Computational notebook: an antibody Fv against ribonuclease VapC

The target is ribonuclease VapC from Actinomycetes, and the sequence used may be one domain of it. VapC proteins are the toxin half of a well-known family of bacterial toxin-antitoxin pairs. No binder described here has been made or tested: the structures and the outcomes alike are computed.

Target sequence: MRLVLDASVLIAWLDPEDAHHEQVLHALNGAAREEWAISSLTLAEVMTRAAADEERFAALGEAIADLELVVLPVDDGDAESLARLRSVSGLRMPDCCVLLTASAHGGRILSTDAQLVRRAGDLGLDARLP

The binder is an antibody Fv, with a heavy chain (HC) and a light chain (LC). Residues are numbered sequentially along each chain.

Starting design: VH: QVQLQQSGPELVRPGASVKMSCKASGYTFNNGAIHWVKQRPGQALEWIGMILTVLGKATLNQKFRGKATLNVDKSSNTAYMQLSSLTSEDSAVYYCARKESYIRYWGQGTTLTVSS VL: DIQMTQSPASLSASVGETVTITCRASENVYNYLTWYQQKQGKSPQLLVYNANNLAEGVPSRFSGSGSGTQFSLKINSLQPEDFGGYFCQHFYNNLLTFGGGTKLEVK

This is the structural model for those sequences.
């Protein structure tokens, strides 16, 4: 079983002050035996929080590595799929990468973003709030 | 109004293949998934698989791998299911259904009879 | 895989009675449970989604309840048109699973 995370879930997991921290912690603890996966672009999105500070960047990278996430690539073969997902969903491209990861590599989506969850459901995917 | 119109009844011999259609109207075909469901007489519904219409990406019940193949034709707003290597166990009514967050719309069913 | 156990398989009742049909999941499915009605020879029709939300156009005598592993469909004051088949359904990890069904017959 695979759980596909978006940036909102990772940020909430890593930051105890995040408004969704407790909900995300509870949801992820209930999914501890599942494979946790993210798009490579989701990883880049999360890392952007510390991009201007090399010490924070390195520390964030280590914290993410300790989660042992499966990082799934987005390559040139995915361009048409992303365009179609963007056109139909109206979501921003980083969210379309979450949709692509779930549809191409399998898995259910966990996100704190209600719009992403609604649009993924409109497309027929399994997506849930924590 | 949203409608799913399925192709007519089929009478086929064992070992043959059959292709059924599910034509959608009254909504944007690129949204949602088309699910396929089998129901033998007097029995429960059995999920065959789904196809995400936006990408044409199919997910099958493991039981139906090698038996069923799902496709879409976006130009005609039609989903297709092909069943291969037919046996009497494949005689059933087959439904298509459209799912977004939940299933609101079902086709009327296609009756398949596999007989010598 | 999650198993859906529906009971009873068959139920006889009279017009005006109140009946309850149950559905049990082998694992926690939260509130991700849907109920359908299926008349003989017809395709299923949506009744309840997310355990307790009535679909548009469904009479208020229908109600769904439950969460986790135990769910019920209640029909108050049965009408002649309510006799037929009823199914629960779960969608998880892009897979659909159906309950075995309940046949509601006039006594």
């Amino acid at each position: 079983m695979r759980l596909v995370l978006d940036a909102s879930v990772l940020i909430a997991w890593l930051d105890p002050e995040d408004a969704h921290h407790e909900q995300v912690l509870h949801a992820l603890n209930g999914a501890a035996r599942e494979e946790w996966a993210i798009s490579s672009l989701t990883l880049a999105e999360v890392m952007t929080r510390a991009a201007a500070d090399e010490e924070r960047f390195a520390a964030l990278g280590e914290a993410i590595a300790d989660l042992e996430l499966v990082v799934l690539p987005v390559d040139d073969g995915d361009a048409e799929s992303l365009a179609r997902l963007r056109s139909v969903s109206g979501l921003r491209m980083p969210d379309c990468c979450v949709l692509l990861t779930a549809s191409a590599h399998g898995g259910r989506i966990l996100s704190t973003d209600a719009q992403l969850v609604r649009r993924a459901g409109d497309l027929g995917l399994d997506a849930r709030l924590p | 109004q949203v409608q799913l119109q399925q192709s007519g009844p089929e009478l086929v011999r064992p070992g043959a293949s059959v292709k059924m259609s599910c034509k959608a109207s009254g909504y944007t075909f690129n949204n949602g998934a088309i699910h396929w469901v089998k129901q033998r007489p007097g029995q429960a519904l059995e999920w065959i698989g789904m196809i995400l219409t936006v990408l044409g990406k199919a997910t099958l019940n493991q039981k139906f791998r090698g038996k069923a193949t799902l496709n879409v034709d976006k130009s005609s707003n039609t989903a297709y299911m092909q069943l291969s290597s037919l046996t009497s166990e494949d005689s059933a009514v087959y439904y298509c259904a459209r799912k977004e967050s939940y299933i609101r719309y079902w086709g009327q069913g296609t009756t398949l009879t596999v007989s010598s | 895989d999650i198993q859906m156990t529906q009971s009873p398989a068959s139920l006889s009742a009279s017009v005006g009675e109140t009946v309850t049909i149950t559905c049990r999941a082998s694992e926690n499915v939260y509130n991700y449970l849907t109920w359908y009605q299926q008349k003989q020879g017809k395709s299923p029709q949506l009744l309840v989604y997310n355990a307790n939300n009535l679909a548009e156009g469904v009479p208020s005598r229908f109600s769904g309840s439950g969460s986790g592993t135990q769910f019920s469909l209640k029909i108050n004051s049965l009408q002649p048109e309510d006799f037929g088949g009823y199914f629960c359904q779960h969608f998880y990890n892009n897979l659909l699973t159906f309950g075995g069904g309940t046949k509601l017959e006039v006594k």

The starting design sits with its heavy chain over a largely greasy face of the target and its light chain over a more charged one. On the HC side, Val54 lies against target Arg84, Val88 and Leu123, Leu55 against Ser81 and Leu85, and Leu52 against Gly124 and Leu125. HC Gly32 and Ser101 make backbone-to-backbone hydrogen bonds with target Asp122 and Gly121. HC Glu100 sits close to Asp122, a pairing of like charges. On the LC side, Tyr32 and Tyr92 reach target Arg128 and Arg108, Phe91 covers Asp126, and Asn93 and Asn94 add contacts around Met1, Gly107 and Asp126. This design is the first parent. Each later design edits the current parent and is compared with it.

Design 1. The edits are HC Val54 to Glu and LC Asn94 to Val. In the parent, Val54 rests on target Arg84, Val88 and Leu123, while the side chain of Asn94 hydrogen bonds to the backbone of Gly107 and Asp126. Predicted binding is far weaker, and the parent stays. The model gives no trustworthy position for either new residue, so there are no new contacts to read. A likely factor is that glutamate brings a charge to a spot where valine met Val88 and Leu123, but the two edits cannot be separated.

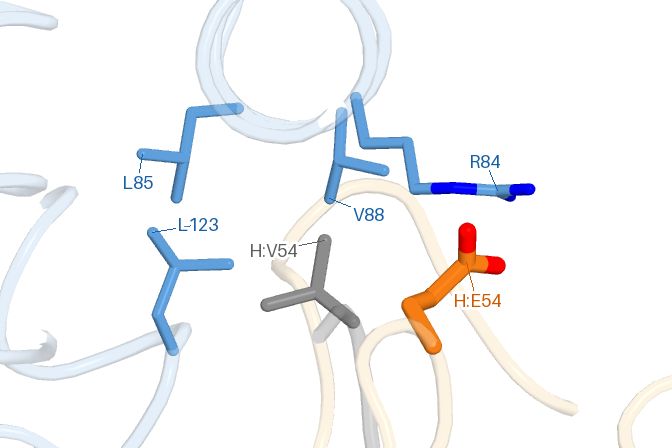
Close-up of HC Val54 to Glu laid onto the parent's pose, old side chain gray, new one orange and target residues blue, with Arg84, Leu85, Val88 and Leu123 drawn. Each close-up shows one of several predicted models, with close polar atoms joined by dashes; the text goes by what most predictions agree on, which may be fewer bonds.

Design 2. Here HC Leu55 to Tyr is paired with LC Tyr92 to Phe. Leu55 touches target Ser81 and Leu85; Tyr92 lies along Arg108 and hydrogen bonds to it. The design is far inferior by the score, so the parent is kept. Neither replacement settles into a reliable pose. Tyrosine is bulkier and more polar than leucine, which may suit the surface by Leu85 less well, though the share of each edit is unknown.

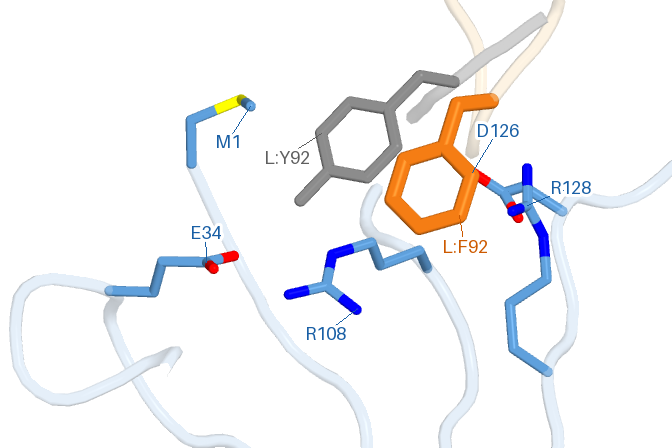
Close-up of LC Tyr92 to Phe laid onto the parent's pose, with target Met1, Glu34, Arg108, Asp126 and Arg128 drawn.

Design 3. Two HC edits come together: Leu52 to Arg and Ser101 to Ala. Leu52 covers target Gly124 and Leu125, and Ser101 shares a backbone-to-backbone hydrogen bond with Gly121. Predicted binding drops by a large margin, leaving the parent in place. The modelled interface is too uncertain to show where Arg52 or Ala101 goes. Arginine's charge is probably a poor substitute for leucine's greasy contact with Leu125, but this pair does not isolate it.

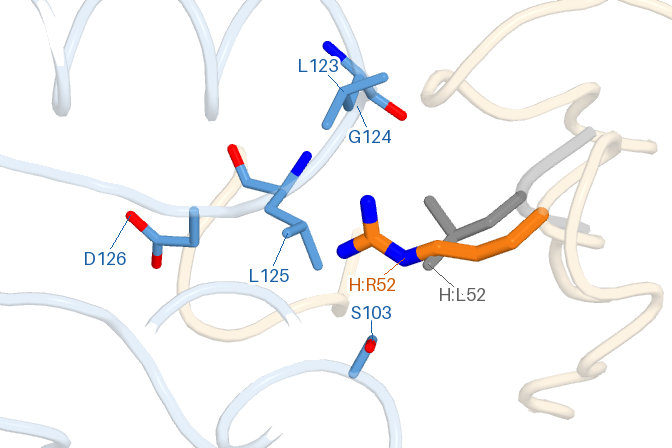
Close-up of HC Leu52 to Arg laid onto the parent's pose, with target Ser103, Leu123, Gly124, Leu125 and Asp126 drawn.

Design 4. The edits are HC Gly32 to Asn and LC Phe91 to Thr. Gly32 forms a backbone-to-backbone hydrogen bond with target Asp122; Phe91 covers Asp126 and bonds through its backbone to Arg128. By the score this design is inferior, and it is not carried forward. Asn32 now only grazes Asp122. Thr91 keeps the backbone bond but loses its contact with Asp126. HC Ala33 picks up a backbone bond to Asp122, while HC Ser101 loses its own to Gly121. Threonine's smaller, non-aromatic side chain may simply cover less of the target.

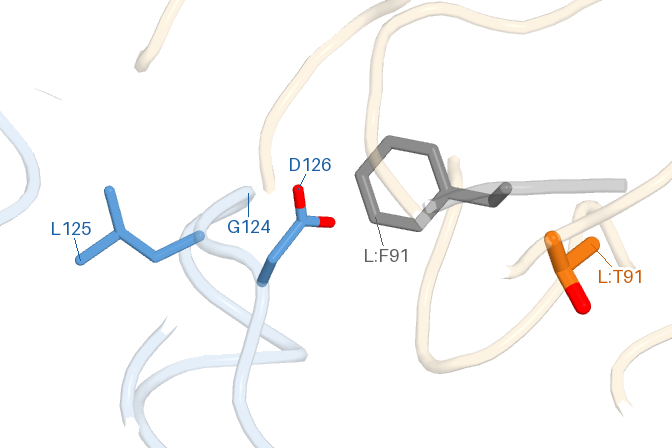
Close-up of LC Phe91 to Thr, with target Gly124, Leu125 and Asp126 drawn.

Design 5. HC Ile34 to Phe joins LC Tyr32 to Ser. Ile34 has no steady contact with the target, whereas Tyr32 lies against target Arg128 and hydrogen bonds to it. Predicted binding is stronger, and this design becomes the parent. Phe34 still makes no steady contact, and Ser32 just brushes Arg128. Around them, LC Tyr30 now rests on Arg128, LC Phe91 reaches Leu125 and HC Asn31 meets Val88, though HC Gly32 loses its bond to Asp122. Tyr30 may make up for the missing Tyr32, but the contacts do not fully explain the gain.

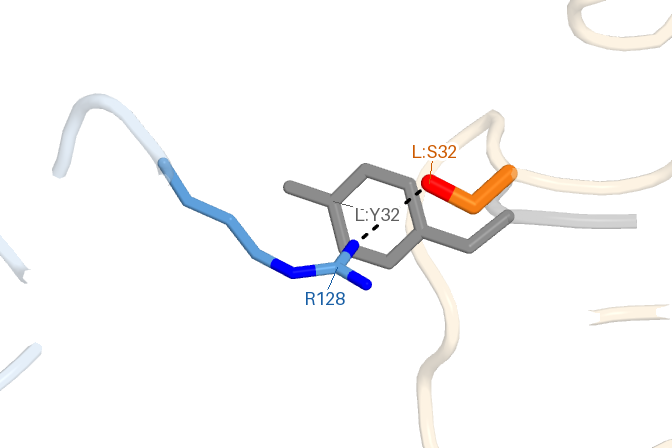
Close-up of LC Tyr32 to Ser, with target Arg128 drawn.

Design 6. The edits are HC Met50 to Tyr and LC Asn93 to Leu. Met50 makes only slight contact with target Gly124. Asn93 touches Met1 and holds Asp126 by a backbone hydrogen bond. The result is far inferior by the score; the parent does not change. Tyr50 finds no steady contact. Leu93 spreads over Met1, Arg2 and Gly107, yet its backbone bond to Asp126 is gone, as are LC Phe91's backbone bond to Arg128 and LC Tyr92's bond to Arg108. The extra greasy contact probably does not repay those lost hydrogen bonds.

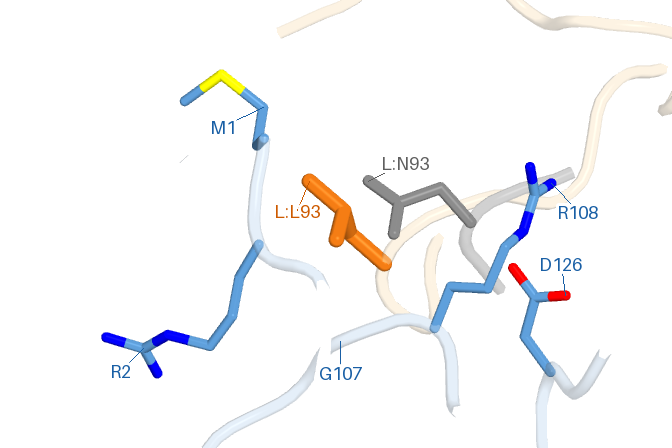
Close-up of LC Asn93 to Leu, with target Met1, Arg2, Gly107, Arg108 and Asp126 drawn.

Design 7. HC Lys57 to Val is tried with LC Asn93 to Asp. In this parent Lys57 is only loosely near target Ser103 and Ala104, while Asn93 again touches Met1 and bonds through its backbone to Asp126. Predicted binding is much weaker, and the parent remains. Neither new side chain can be placed with confidence. An aspartate at 93 would bring negative charge near target Asp126, a plausible source of repulsion, though Lys57 changes at the same time.

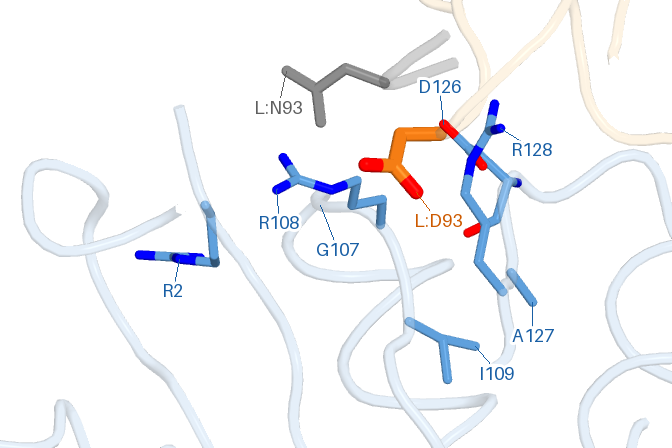
Close-up of LC Asn93 to Asp laid onto the parent's pose, with target Arg2, Gly107, Arg108, Ile109, Asp126, Ala127 and Arg128 drawn.

Design 8. Two neighboring LC residues change: Tyr92 to Ile and Asn93 to Tyr. Tyr92 lies over target Arg108 and Arg128 and hydrogen bonds to Arg108; Asn93 has the same Met1 and Asp126 contacts as before. The design is superior by the score and becomes the new parent. Ile92 keeps only its contact with Arg108. Tyr93 spans Met1, Arg2, Glu34, Gly107 and Arg108, hydrogen bonds to Glu34 and retains the backbone bond to Asp126. Nearby, LC Tyr30 now bonds to Arg108 and LC Asn31 to Arg128. Tyrosine's size and polar hydroxyl likely suit this mixed surface, although the two edits are not separated.

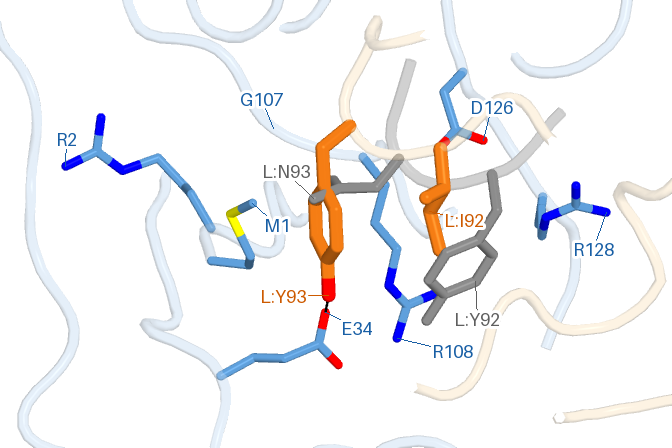
Close-up of LC Asn93 to Tyr and Tyr92 to Ile, with target Met1, Arg2, Glu34, Gly107, Arg108, Asp126 and Arg128 drawn.

Design 9. Both edits are in the HC: Ala33 to Val and Val54 to Asn. Ala33 makes marginal contact with target Leu123 and Gly124. Val54 nestles among Arg84, Leu85, Val88 and Leu123. Predicted binding falls sharply, so the parent holds. The model does not commit to a position for either residue. As with glutamate earlier, a polar side chain at 54 may be poorly matched to Leu85, Val88 and Leu123; the added bulk at 33 could matter too.

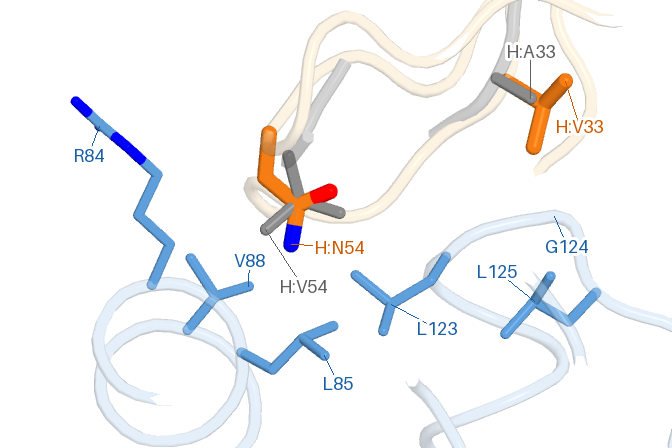
Close-up of HC Val54 to Asn and Ala33 to Val laid onto the parent's pose, with target Arg84, Leu85, Val88, Leu123, Gly124 and Leu125 drawn.

Design 10. The edits are HC Leu55 to Phe and HC Ser101 to Thr. Leu55 sits on target Ser81 and Leu85, and Ser101 has its backbone-to-backbone bond with Gly121. This design is inferior by the score, and the parent is retained. Phe55 keeps both contacts and adds Ser103, and Thr101 preserves the bond to Gly121. Elsewhere, HC Val54 loses Leu123 and LC Tyr30 loses Arg128. The larger ring may disturb its neighbors, but the contacts at the edited positions do not themselves account for the loss.

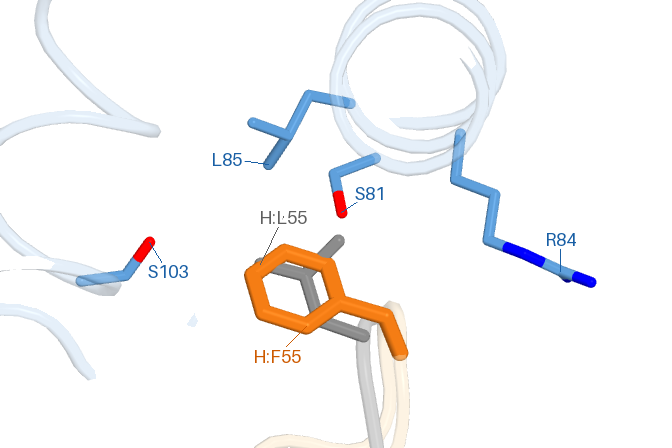
Close-up of HC Leu55 to Phe, with target Ser81, Arg84, Leu85 and Ser103 drawn.

Design 11. HC Phe29 to Trp is combined with HC Lys99 to Phe. Phe29 lies against target Val88, Asp122 and Leu123; Lys99 only skims Asp122, Gly124 and Leu125. Predicted binding is stronger, and the design takes over as the parent. Trp29 stays on Asp122 and Leu123 and its side chain hydrogen bonds to the backbone of Val88. Phe99 settles on Gly124, where HC Leu52 also gains contact. One likely reason is that tryptophan offers a hydrogen bond that phenylalanine's side chain cannot, but Phe99 may contribute as well.

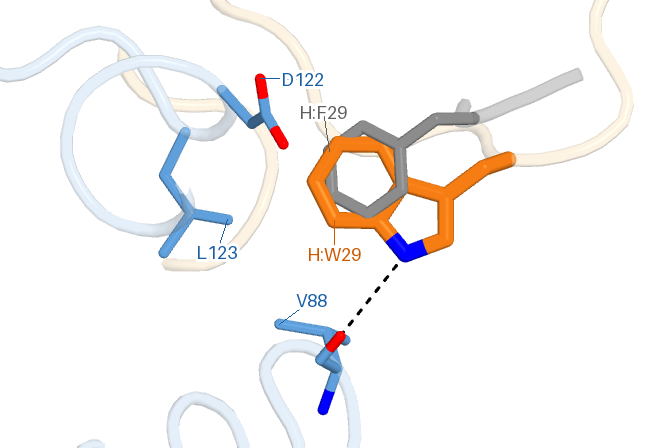
Close-up of HC Phe29 to Trp, with target Val88, Asp122 and Leu123 drawn.

Design 12. The edits are HC Ala33 to Gly and LC Tyr93 to Ala. Ala33 has only faint contact with target Leu123 and Gly124, whereas Tyr93 covers Met1, Arg2, Glu34, Gly107 and Arg108, with hydrogen bonds to Glu34 and, through its backbone, Asp126. By the score the design is far inferior, and the parent stands. Gly33 keeps the same faint contacts. Ala93 holds Met1, Gly107 and the backbone bond, but loses Arg2, Glu34 and Arg108. Alanine is probably too small to replace tyrosine here, though the edit at 33 could also contribute.

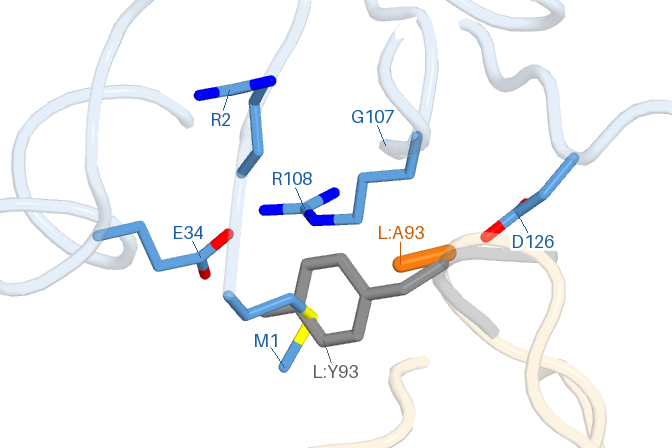
Close-up of LC Tyr93 to Ala, with target Met1, Arg2, Glu34, Gly107, Arg108 and Asp126 drawn.

Design 13. HC Leu52 to Gly and HC Phe99 to Val are made together. Leu52 touches target Ser103, Gly124 and Leu125, and Phe99 also rests on Gly124. Predicted binding is far weaker; the parent is unchanged. No dependable pose emerges for Gly52 or Val99. Both edits remove bulk from the same area, and glycine has no side chain to cover Leu125, which may explain the drop without showing which edit matters more.

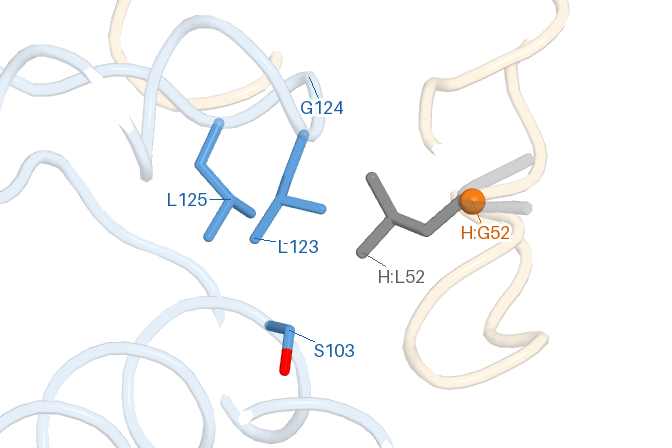
Close-up of HC Leu52 to Gly laid onto the parent's pose, with target Ser103, Leu123, Gly124 and Leu125 drawn.

Design 14. The edits are HC Leu55 to Asn and LC Tyr30 to Asp. Leu55 touches target Ser81 and Leu85; Tyr30 lies over Arg108 and Arg128 and hydrogen bonds to Arg108. The design is far inferior by the score and is not carried forward. Again, the new residues have no reliable placement. Polar asparagine may be a poor partner for Leu85. Aspartate's negative charge might have been expected to suit the two arginines, so its part in the result remains unclear.

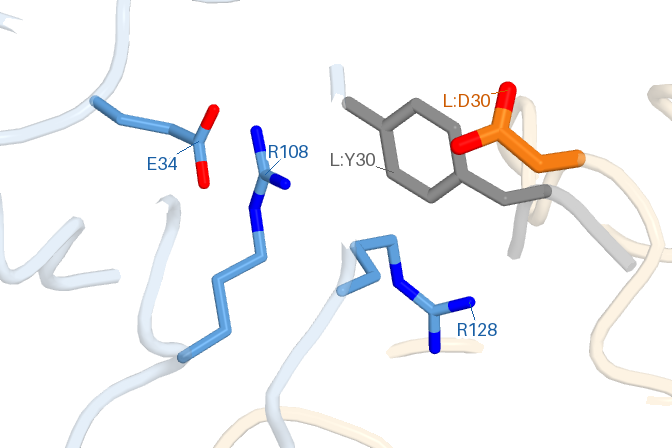
Close-up of LC Tyr30 to Asp laid onto the parent's pose, with target Glu34, Arg108 and Arg128 drawn.

The overall best is design 11, which carries HC Phe29 to Trp, Ile34 to Phe and Lys99 to Phe, and LC Tyr32 to Ser, Tyr92 to Ile and Asn93 to Tyr. Its predicted binding is far stronger than that of the starting design, and its modelled interface is confident.

Final design: VH: QVQLQQSGPELVRPGASVKMSCKASGYTWNNGAFHWVKQRPGQALEWIGMILTVLGKATLNQKFRGKATLNVDKSSNTAYMQLSSLTSEDSAVYYCARFESYIRYWGQGTTLTVSS VL: DIQMTQSPASLSASVGETVTITCRASENVYNSLTWYQQKQGKSPQLLVYNANNLAEGVPSRFSGSGSGTQFSLKINSLQPEDFGGYFCQHFIYNLLTFGGGTKLEVK

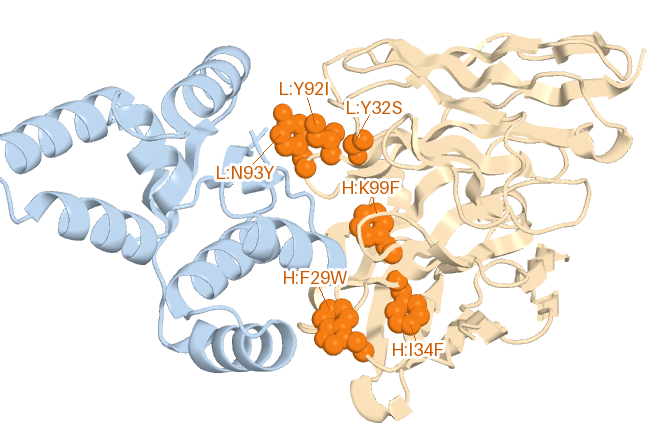
The whole final complex, target pale blue and binder pale orange, with the side chains that differ from the start as orange spheres.

What this target wants from a binder

The predictions favor a greasy heavy-chain surface against target Leu85, Val88, Leu123 and Leu125. HC 54 favors valine: glutamate and asparagine both come with large losses. HC 55 favors leucine over tyrosine, phenylalanine and asparagine, and HC 52 favors leucine over arginine and glycine. All these replacements were paired with other edits, so the pattern is suggestive rather than proven. Tryptophan at HC 29 and phenylalanine at HC 99 arrive together in a stronger design, so their separate shares are unknown. HC 101 supplies a backbone bond to target Gly121.

The light chain faces a more polar area, where the predictions favor side chains that combine surface with hydrogen bonding. Tyrosine at LC 93 is the clearest case, touching Met1, Arg2, Glu34, Gly107 and Arg108; leucine, aspartate and alanine at that position all appear in far weaker designs. Tyrosine at LC 30 spans Arg108 and Arg128, phenylalanine at LC 91 covers Leu125 and Asp126, and asparagine at LC 94 bonds to the backbone of Ala102, Gly107 and Asp126. LC 92 tolerates isoleucine when tyrosine is at 93.

The predictions advise against polar or charged side chains at HC 54, loss of bulk at HC 52 and LC 93, and added negative charge near target Asp126. HC 33, 50 and 57 make little contact, and their edits were never tested alone, so they support no firm rule.